# Nanobody variants against a plasmid maintenance system killer protein

The target is a bacterial plasmid maintenance system killer protein: MEIQYHDKKVEKICTDFKKAKKELPAVVAEKLHALINLIESADNLQDIAEMQIYHLHPLQGKRTEQYALDIAGRRAGYRLVIIPLDANGNEWKEKDINVVYKSTEVIIAWEVSNHYE

The starting nanobody, numbered sequentially along its chain: QVQLVESGGGMVQPGGSLRLSCAASGFSVGDRIMAWVRRAPGKGPEWVSTILLYGDRAYYADSVKGRFTISRDNAKNTLYLQMNSLKPEDTALYYCARNTGGWPGIRGVENYYWGQGTQVTVSS

A model of the two together, with the target as the first chain:
Amino acid sequence: MEIQYHDKKVEKICTDFKKAKKELPAVVAEKLHALINLIESADNLQDIAEMQIYHLHPLQGKRTEQYALDIAGRRAGYRLVIIPLDANGNEWKEKDINVVYKSTEVIIAWEVSNHYE
Amino acid sequence: QVQLVESGGGMVQPGGSLRLSCAASGFSVGDRIMAWVRRAPGKGPEWVSTILLYGDRAYYADSVKGRFTISRDNAKNTLYLQMNSLKPEDTALYYCARNTGGWPGIRGVENYYWGQGTQVTVSS
């Protein structure tokens, strides 16, 4: 899949291990980069959704159309927040999550955050 | 201080063209996703276009696709919207925005109105 980044700070955290270690525990940075490589090699989000360790799921409330992936297991509390794009480059309005997962070929890596915050 | 100053609006006849500019300060327009949004009279905000971080990839609302082109000049720290084949329904106040949660990104998060906007009026 194609990955675009919200800004250069997010890109550097996701692609530069030295810079990621400044913001994240080393284990989390390592697992984040493995996840990014997996996303780049995947055909669509369905390939990622089938890997239960990442727990791909939509966010609720004001974060509608955002999705999260657990980076180093749920107990570590870090997640990658993404925005799947449709073929026109919009956030999905489709409510059937299976259509979203099978049809997404471009995502925006939005943030890396500690869920417990 | 982050500032966005829109300019280049005006009155134009149907079929005409305008180029909007957005001068940014306090950050680099090349370091993040940027967007144009508009407000027609009596309506809420409408997403117009987004330019992504890499590859000059850009997206457009269906109502403007093929007529409008978003671009940026990182050396001038300026975002542009080239508007061709203008229609009366394009009449609106146009804003550039930092996408912290805007369109087509994340709805309703914050601060997608950082300028006063520039008025575009399309009428005979």

All structures here are computed, so every effect on binding is a prediction rather than a measurement.

## Across the three CDR loops

Does the L53P variant retain, exceed or fall short of the binding of its parent, the starting nanobody? The parent has no reliable placement on the target, so the contacts of its CDR2 residue Leu53 are unknown. The variant is predicted to fall short, and it cannot be placed reliably either. Proline restricts the backbone and removes an amide hydrogen, which may not suit this loop.

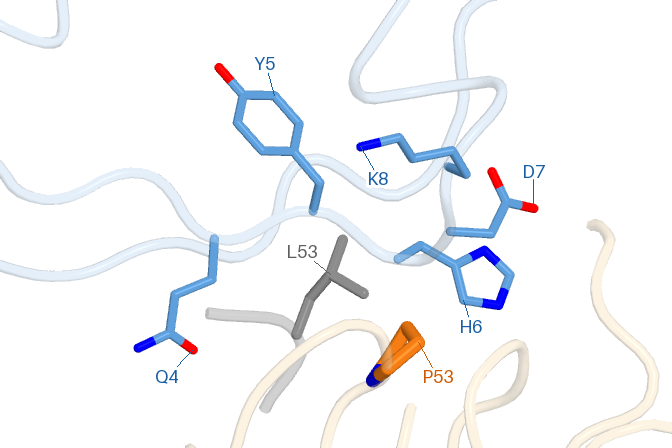
L53P near target residues Gln4 to Lys8, with the old side chain in gray, the new one in orange and the target's residues in blue. Only one of the repeated predictions is pictured each time, with dashes for its possible hydrogen bonds; the text counts only contacts that most of the models share.

Is the nanobody a worse binder after D31L, which replaces a CDR1 aspartate with no established partner? Yes, it is predicted to bind worse. A hydrophobic side chain takes the place of a charged one, but the pose stays uncertain and no contact explains the loss.

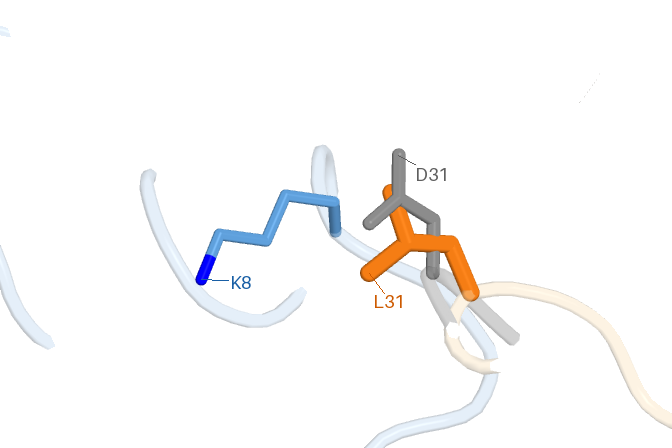
D31L beside target Lys8.

What does L52D+Y54S do to target engagement? Neither Leu52 nor Tyr54, both in CDR2, has dependable contacts in the parent. Engagement is expected to weaken, and the pose remains unsettled. Trading two large side chains for small polar ones may remove useful packing surface, though their effects cannot be separated.

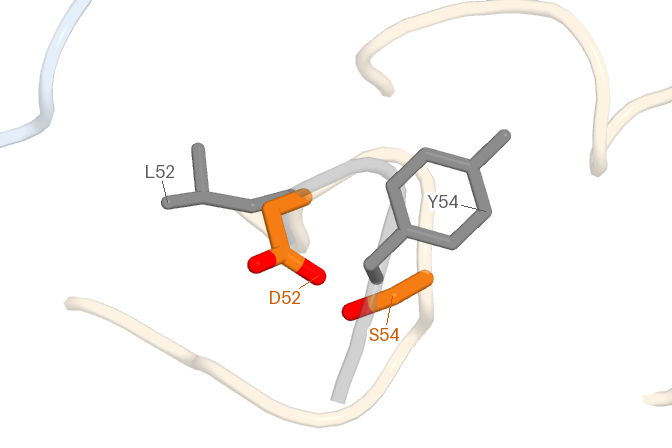
L52D+Y54S, with the old binder laid onto the new pose and no target residue close enough to draw.

Does Y59K+I106S bring about stronger binding? It changes Tyr59 in CDR2 and Ile106 in CDR3, whose partners in the parent are unknown. No, predicted binding weakens. Both mutations reduce hydrophobic character, but without a trustworthy pose neither can be singled out.

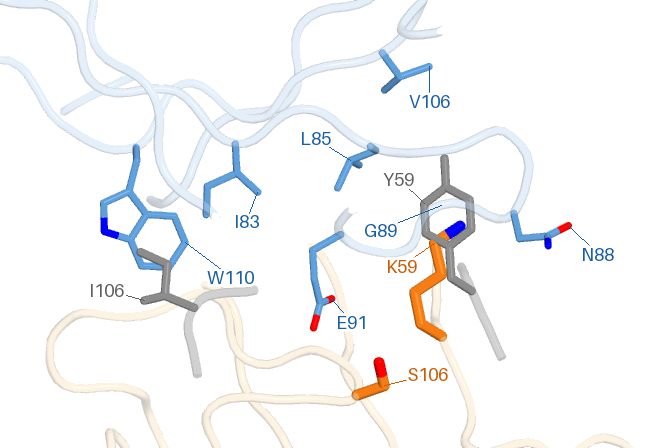
Y59K+I106S with target Ile83, Leu85, Asn88, Gly89, Glu91, Val106 and Trp110.

Is binding enhanced by D31N, a closer substitute for the nanobody's Asp31, whose contacts are undefined? No, it is predicted to diminish, again with no settled pose. Asparagine keeps roughly the shape of aspartate without its charge, so the negative charge may matter.

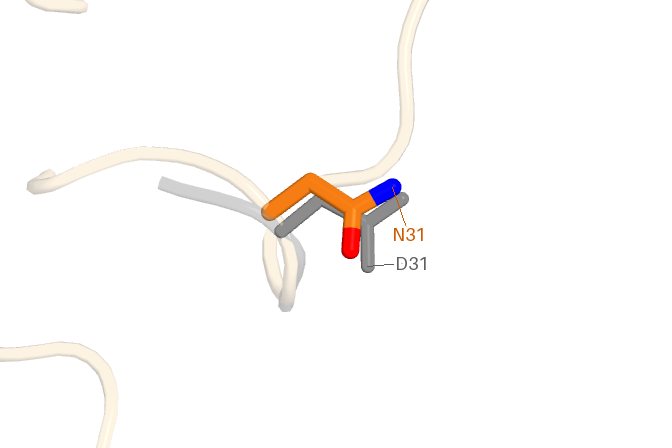
D31N, with the old binder overlaid on the new pose and no target residue within drawing range.

Does L53Y retain, exceed or fall short of the parent's binding? Here an aromatic ring replaces CDR2's Leu53, which has no assigned partner. Modeled binding falls short, and the new contacts are unclear. With proline also disfavored, a medium aliphatic side chain may fit this position better.

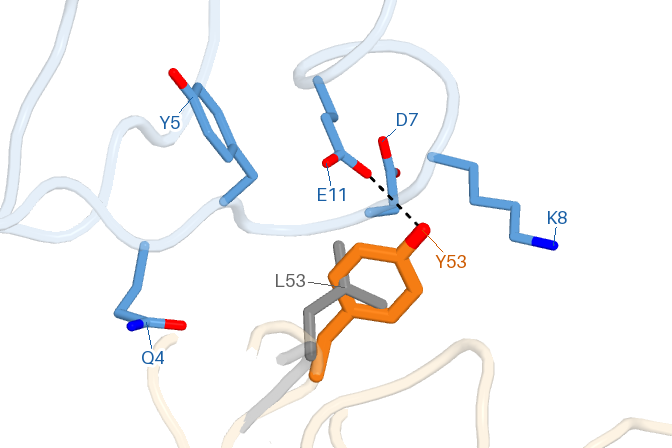
L53Y with target Gln4, Tyr5, Asp7, Lys8 and Glu11.

Is the nanobody a worse binder after D31G, which removes the side chain of the still unplaced Asp31? Yes, it is expected to bind worse, and no firm pose emerges. Leucine, asparagine and glycine all trail aspartate, which suggests a role for the carboxylate without identifying its partner.

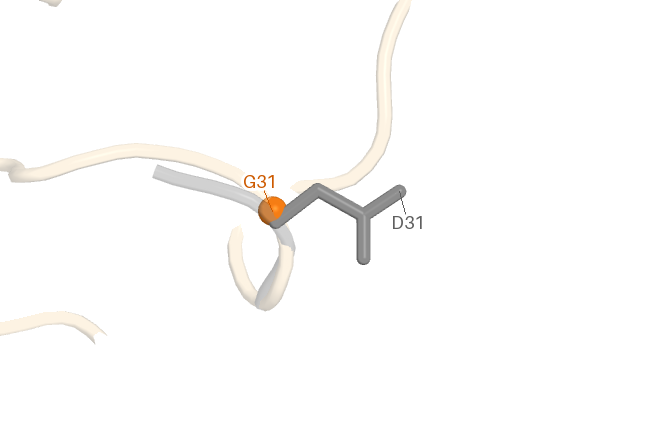
D31G, with the old binder laid onto the new pose and no target residue near enough to show.

What is the consequence of Y54G+I106N for target engagement? The parent offers no reliable contacts for its Tyr54 or Ile106. Weaker engagement is predicted, so the starting nanobody remains the parent. The variant's placement is also uncertain, and the cost could come from either loop.

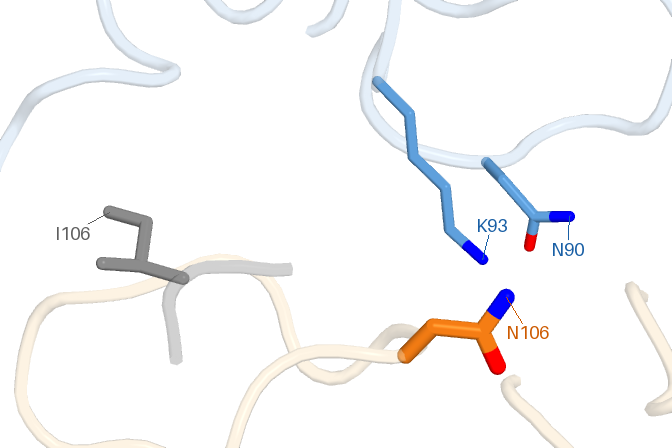
I106N near target Asn90 and Lys93, with the old binder laid onto the new pose.

Does R32Y bring about stronger binding? Arg32 lies in CDR1, with no known partner on the target. Yes, predicted binding is far stronger, and this variant becomes the parent. The complex now has a well-defined pose, although Tyr32 only grazes target Asp7. So light a contact does not explain so large a gain. Removing a long, positively charged side chain may help CDR1 settle, or the ring may support the loop's shape.

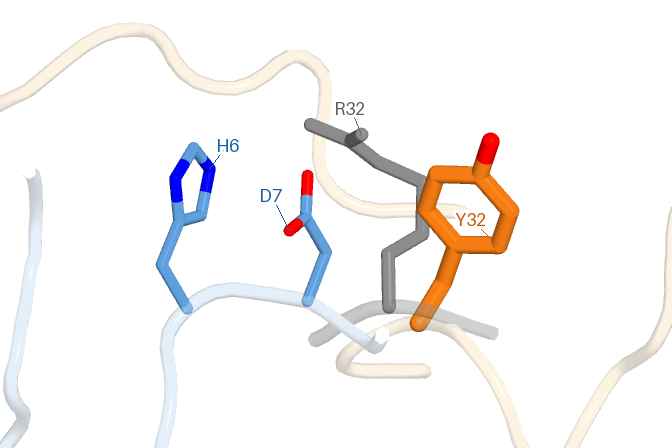
R32Y beside target His6 and Asp7.

## CDR2 and the target strand around Gln4

Is binding enhanced by Y54V? The parent's Tyr54 makes a backbone hydrogen bond to target Gln4, rests against target Tyr5 and Glu11, and hydrogen-bonds to that glutamate. Yes, modeled binding is enhanced, and Y54V is carried forward. Val54 keeps the backbone bond and lies against target Gln4 and Tyr5. The Glu11 contacts disappear, as does the packing of nanobody Leu53 against target Tyr5. A compact, beta-branched side chain favors an extended backbone and may fit this strand well enough to outweigh those losses.

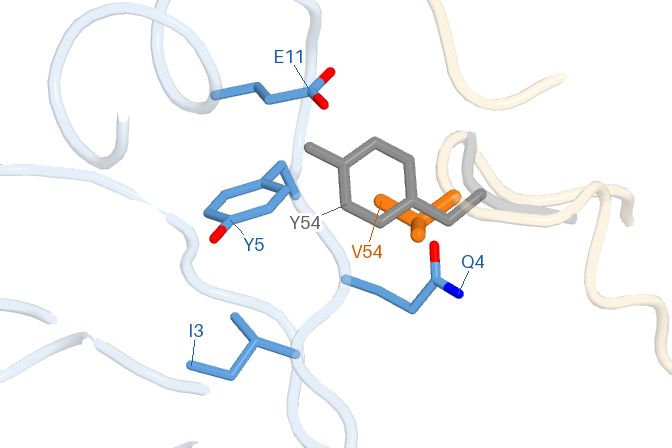
Y54V with target Ile3, Gln4, Tyr5 and Glu11.

Does L52H retain, exceed or fall short of the parent's binding? Leu52 of CDR2 sits against target Gln4. The variant is predicted to fall far short, and it no longer has a dependable pose. A flat, polar imidazole probably fits poorly where leucine packs, and may disturb the neighboring backbone contact with the target strand.

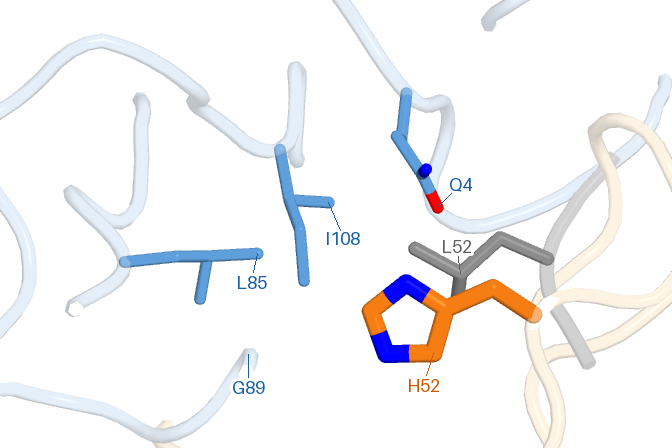
L52H with target Gln4, Leu85, Gly89 and Ile108.

## CDR3 and the surface around target Trp110

Is the nanobody a worse binder after N99H, given that Asn99 in CDR3 hydrogen-bonds to target His6? No, it is predicted to bind better, and this variant becomes the parent. His99 gives up that bond and leans on target Trp110. Contact between the imidazole and the broad indole ring is plausibly worth more than the lost hydrogen bond.

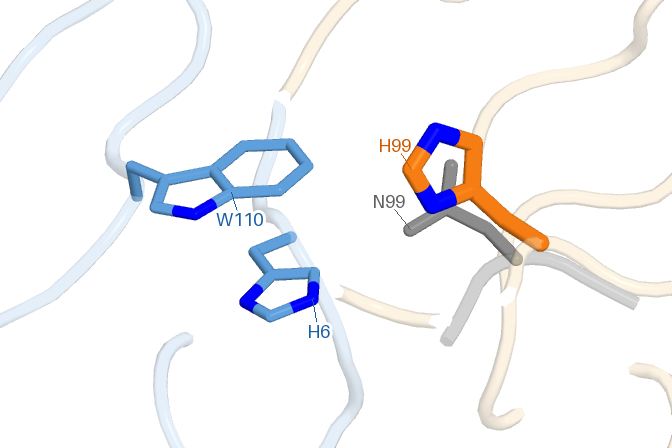
N99H with target His6 and Trp110.

How does P104K affect target engagement? Pro104 in CDR3 nestles against target Gln66, Ile83 and Trp110. Engagement is expected to weaken. Lys104 only brushes Trp110 and loses the other partners. A flexible, charged chain seems a poor substitute for a compact ring on this largely nonpolar patch.

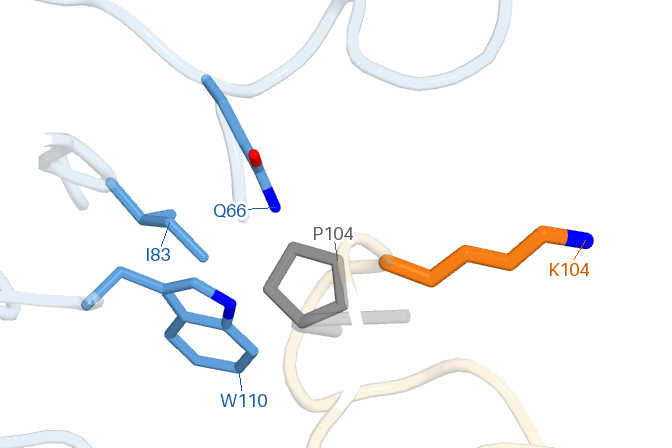
P104K with target Gln66, Ile83 and Trp110.

## The target loop around Gly89

Does Y59F bring about stronger binding? The nanobody's Tyr59 lies against target Leu85, Asn88 and Gly89, and the mutation removes only its hydroxyl. No, computed binding weakens, although Phe59 keeps the same partners. Elsewhere, nanobody Lys65 gains a hydrogen bond to target Asn88, while nanobody Ile106 gains a backbone hydrogen bond to target Glu91 and contact with target Ile108. However, nanobody Arg107 loses its bond to the backbone of target Asn88. The hydroxyl may help maintain a local arrangement that the added contacts cannot replace.

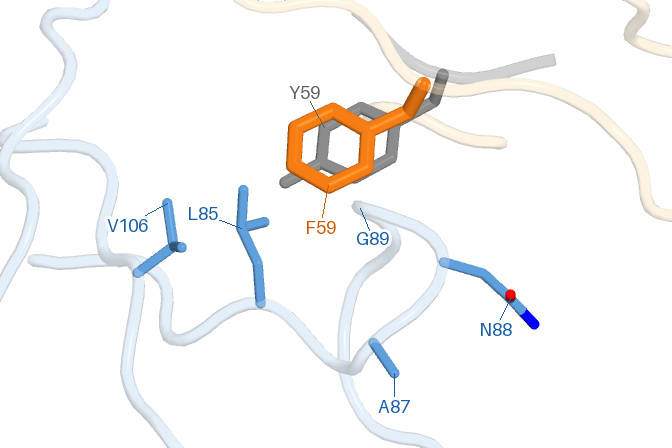
Y59F with target Leu85, Ala87, Asn88, Gly89 and Val106.

Is binding enhanced by R107Y? Arg107 in CDR3 hydrogen-bonds to the backbone of target Asn88 and rests on target Asn90. No, it is predicted to diminish. Tyr107 bonds to the backbone of target Gly89 and touches both that residue and Asn90, while nanobody Ile106 picks up target Ile108. Meanwhile, nanobody Pro104 loses its hold on target Gln66, Ile83 and Trp110. Accommodating the ring probably shifts CDR3 away from a more valuable patch.

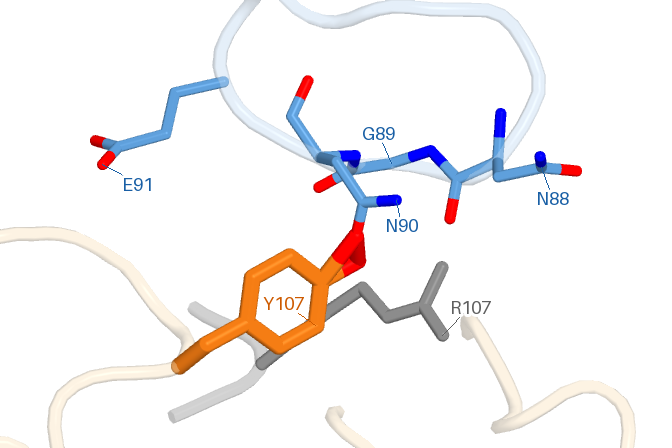
R107Y with target Asn88, Gly89, Asn90 and Glu91.

## The middle of CDR3

Does W103P+G108S retain, exceed or fall short of the parent's binding? The nanobody's Trp103 only skims target Lys62, Glu65 and Glu91, and its Gly108 makes no lasting contact. The variant is predicted to exceed the parent, and both mutations are kept. Pro103 lightly touches target Trp110, and Ser108 has no persistent partner, so direct contacts do not account for the gain. Adding a proline and replacing a glycine could each stiffen the loop, but neither can be credited alone.

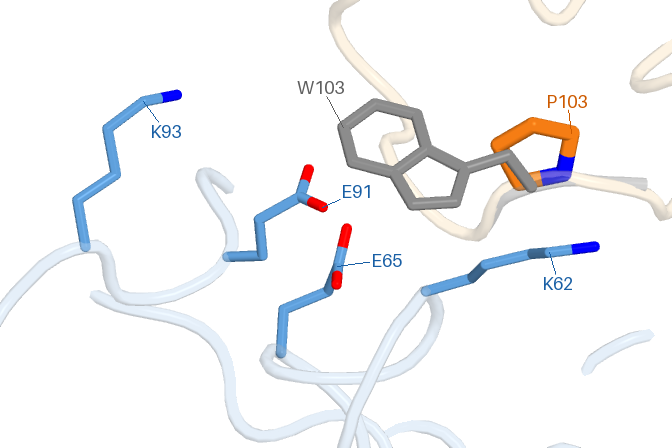
W103P with target Lys62, Glu65, Glu91 and Lys93.

Is the nanobody a worse binder after P104G? In the new parent, Pro104 still sits against target Gln66, Ile83 and Trp110. Yes, it is expected to bind worse. Gly104 makes only glancing contact with target Glu91 and Trp110. Nanobody Arg107 gains a hydrogen bond to target Asn90, but both it and its neighbor Ile106 lose their packing against target Gly89. As with lysine, the likely cost is the loss of proline's close fit and rigidity.

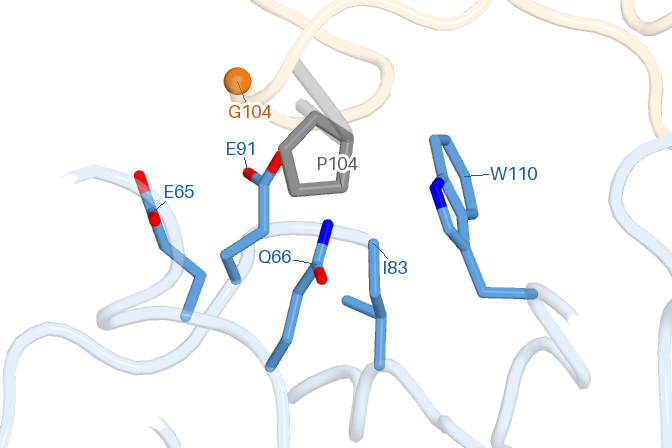
P104G with target Glu65, Gln66, Ile83, Glu91 and Trp110.

## The whole interface

The best design in the series carries R32Y+Y54V+N99H+W103P+G108S. It has a confidently modeled interface and is predicted to bind far better than the starting nanobody.

Its sequence is: QVQLVESGGGMVQPGGSLRLSCAASGFSVGDYIMAWVRRAPGKGPEWVSTILLVGDRAYYADSVKGRFTISRDNAKNTLYLQMNSLKPEDTALYYCARHTGGPPGIRSVENYYWGQGTQVTVSS

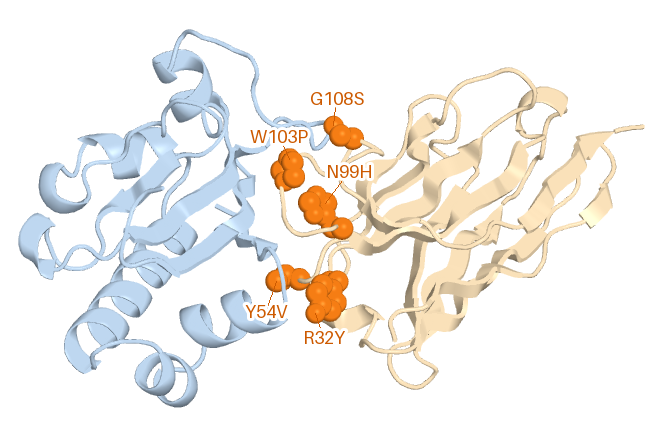
The final complex, with the target in pale blue, the binder in pale orange and the side chains that differ from the start as orange spheres.

Along the target's N-terminal segment, the predictions favor backbone hydrogen bonds supported by aliphatic side chains. The nanobody's Leu53 and Val54 both make backbone bonds to target Gln4 and, in this design, both touch target Tyr5. Its Leu52 rests against target Gln4, and histidine in its place is especially costly. Proline and tyrosine are disfavored at position 53, at least in the starting nanobody. Nanobody Arg57 forms a salt bridge with target Glu2 and nanobody Ile33 meets target His6, though no variant tests either.

In CDR1, the predictions strongly favor tyrosine over arginine at position 32, which ends up against target Asp7. They also favor keeping Asp31, whose backbone pairs with that of target Lys8, although its alternatives are compared only where the pose is uncertain.

Around target Trp110, the predictions favor compact rings, His99 and Pro104, in a CDR3 that also carries Pro103 and Ser108 as a pair. At the target loop from Asn88 to Asn90, they favor the nanobody's Tyr59, hydroxyl included, and its Arg107, with Ile106 packed alongside. They disfavor lysine or glycine at position 104, and mutations that add nearby contacts at the price of Pro104's packing or Arg107's bond to the target backbone.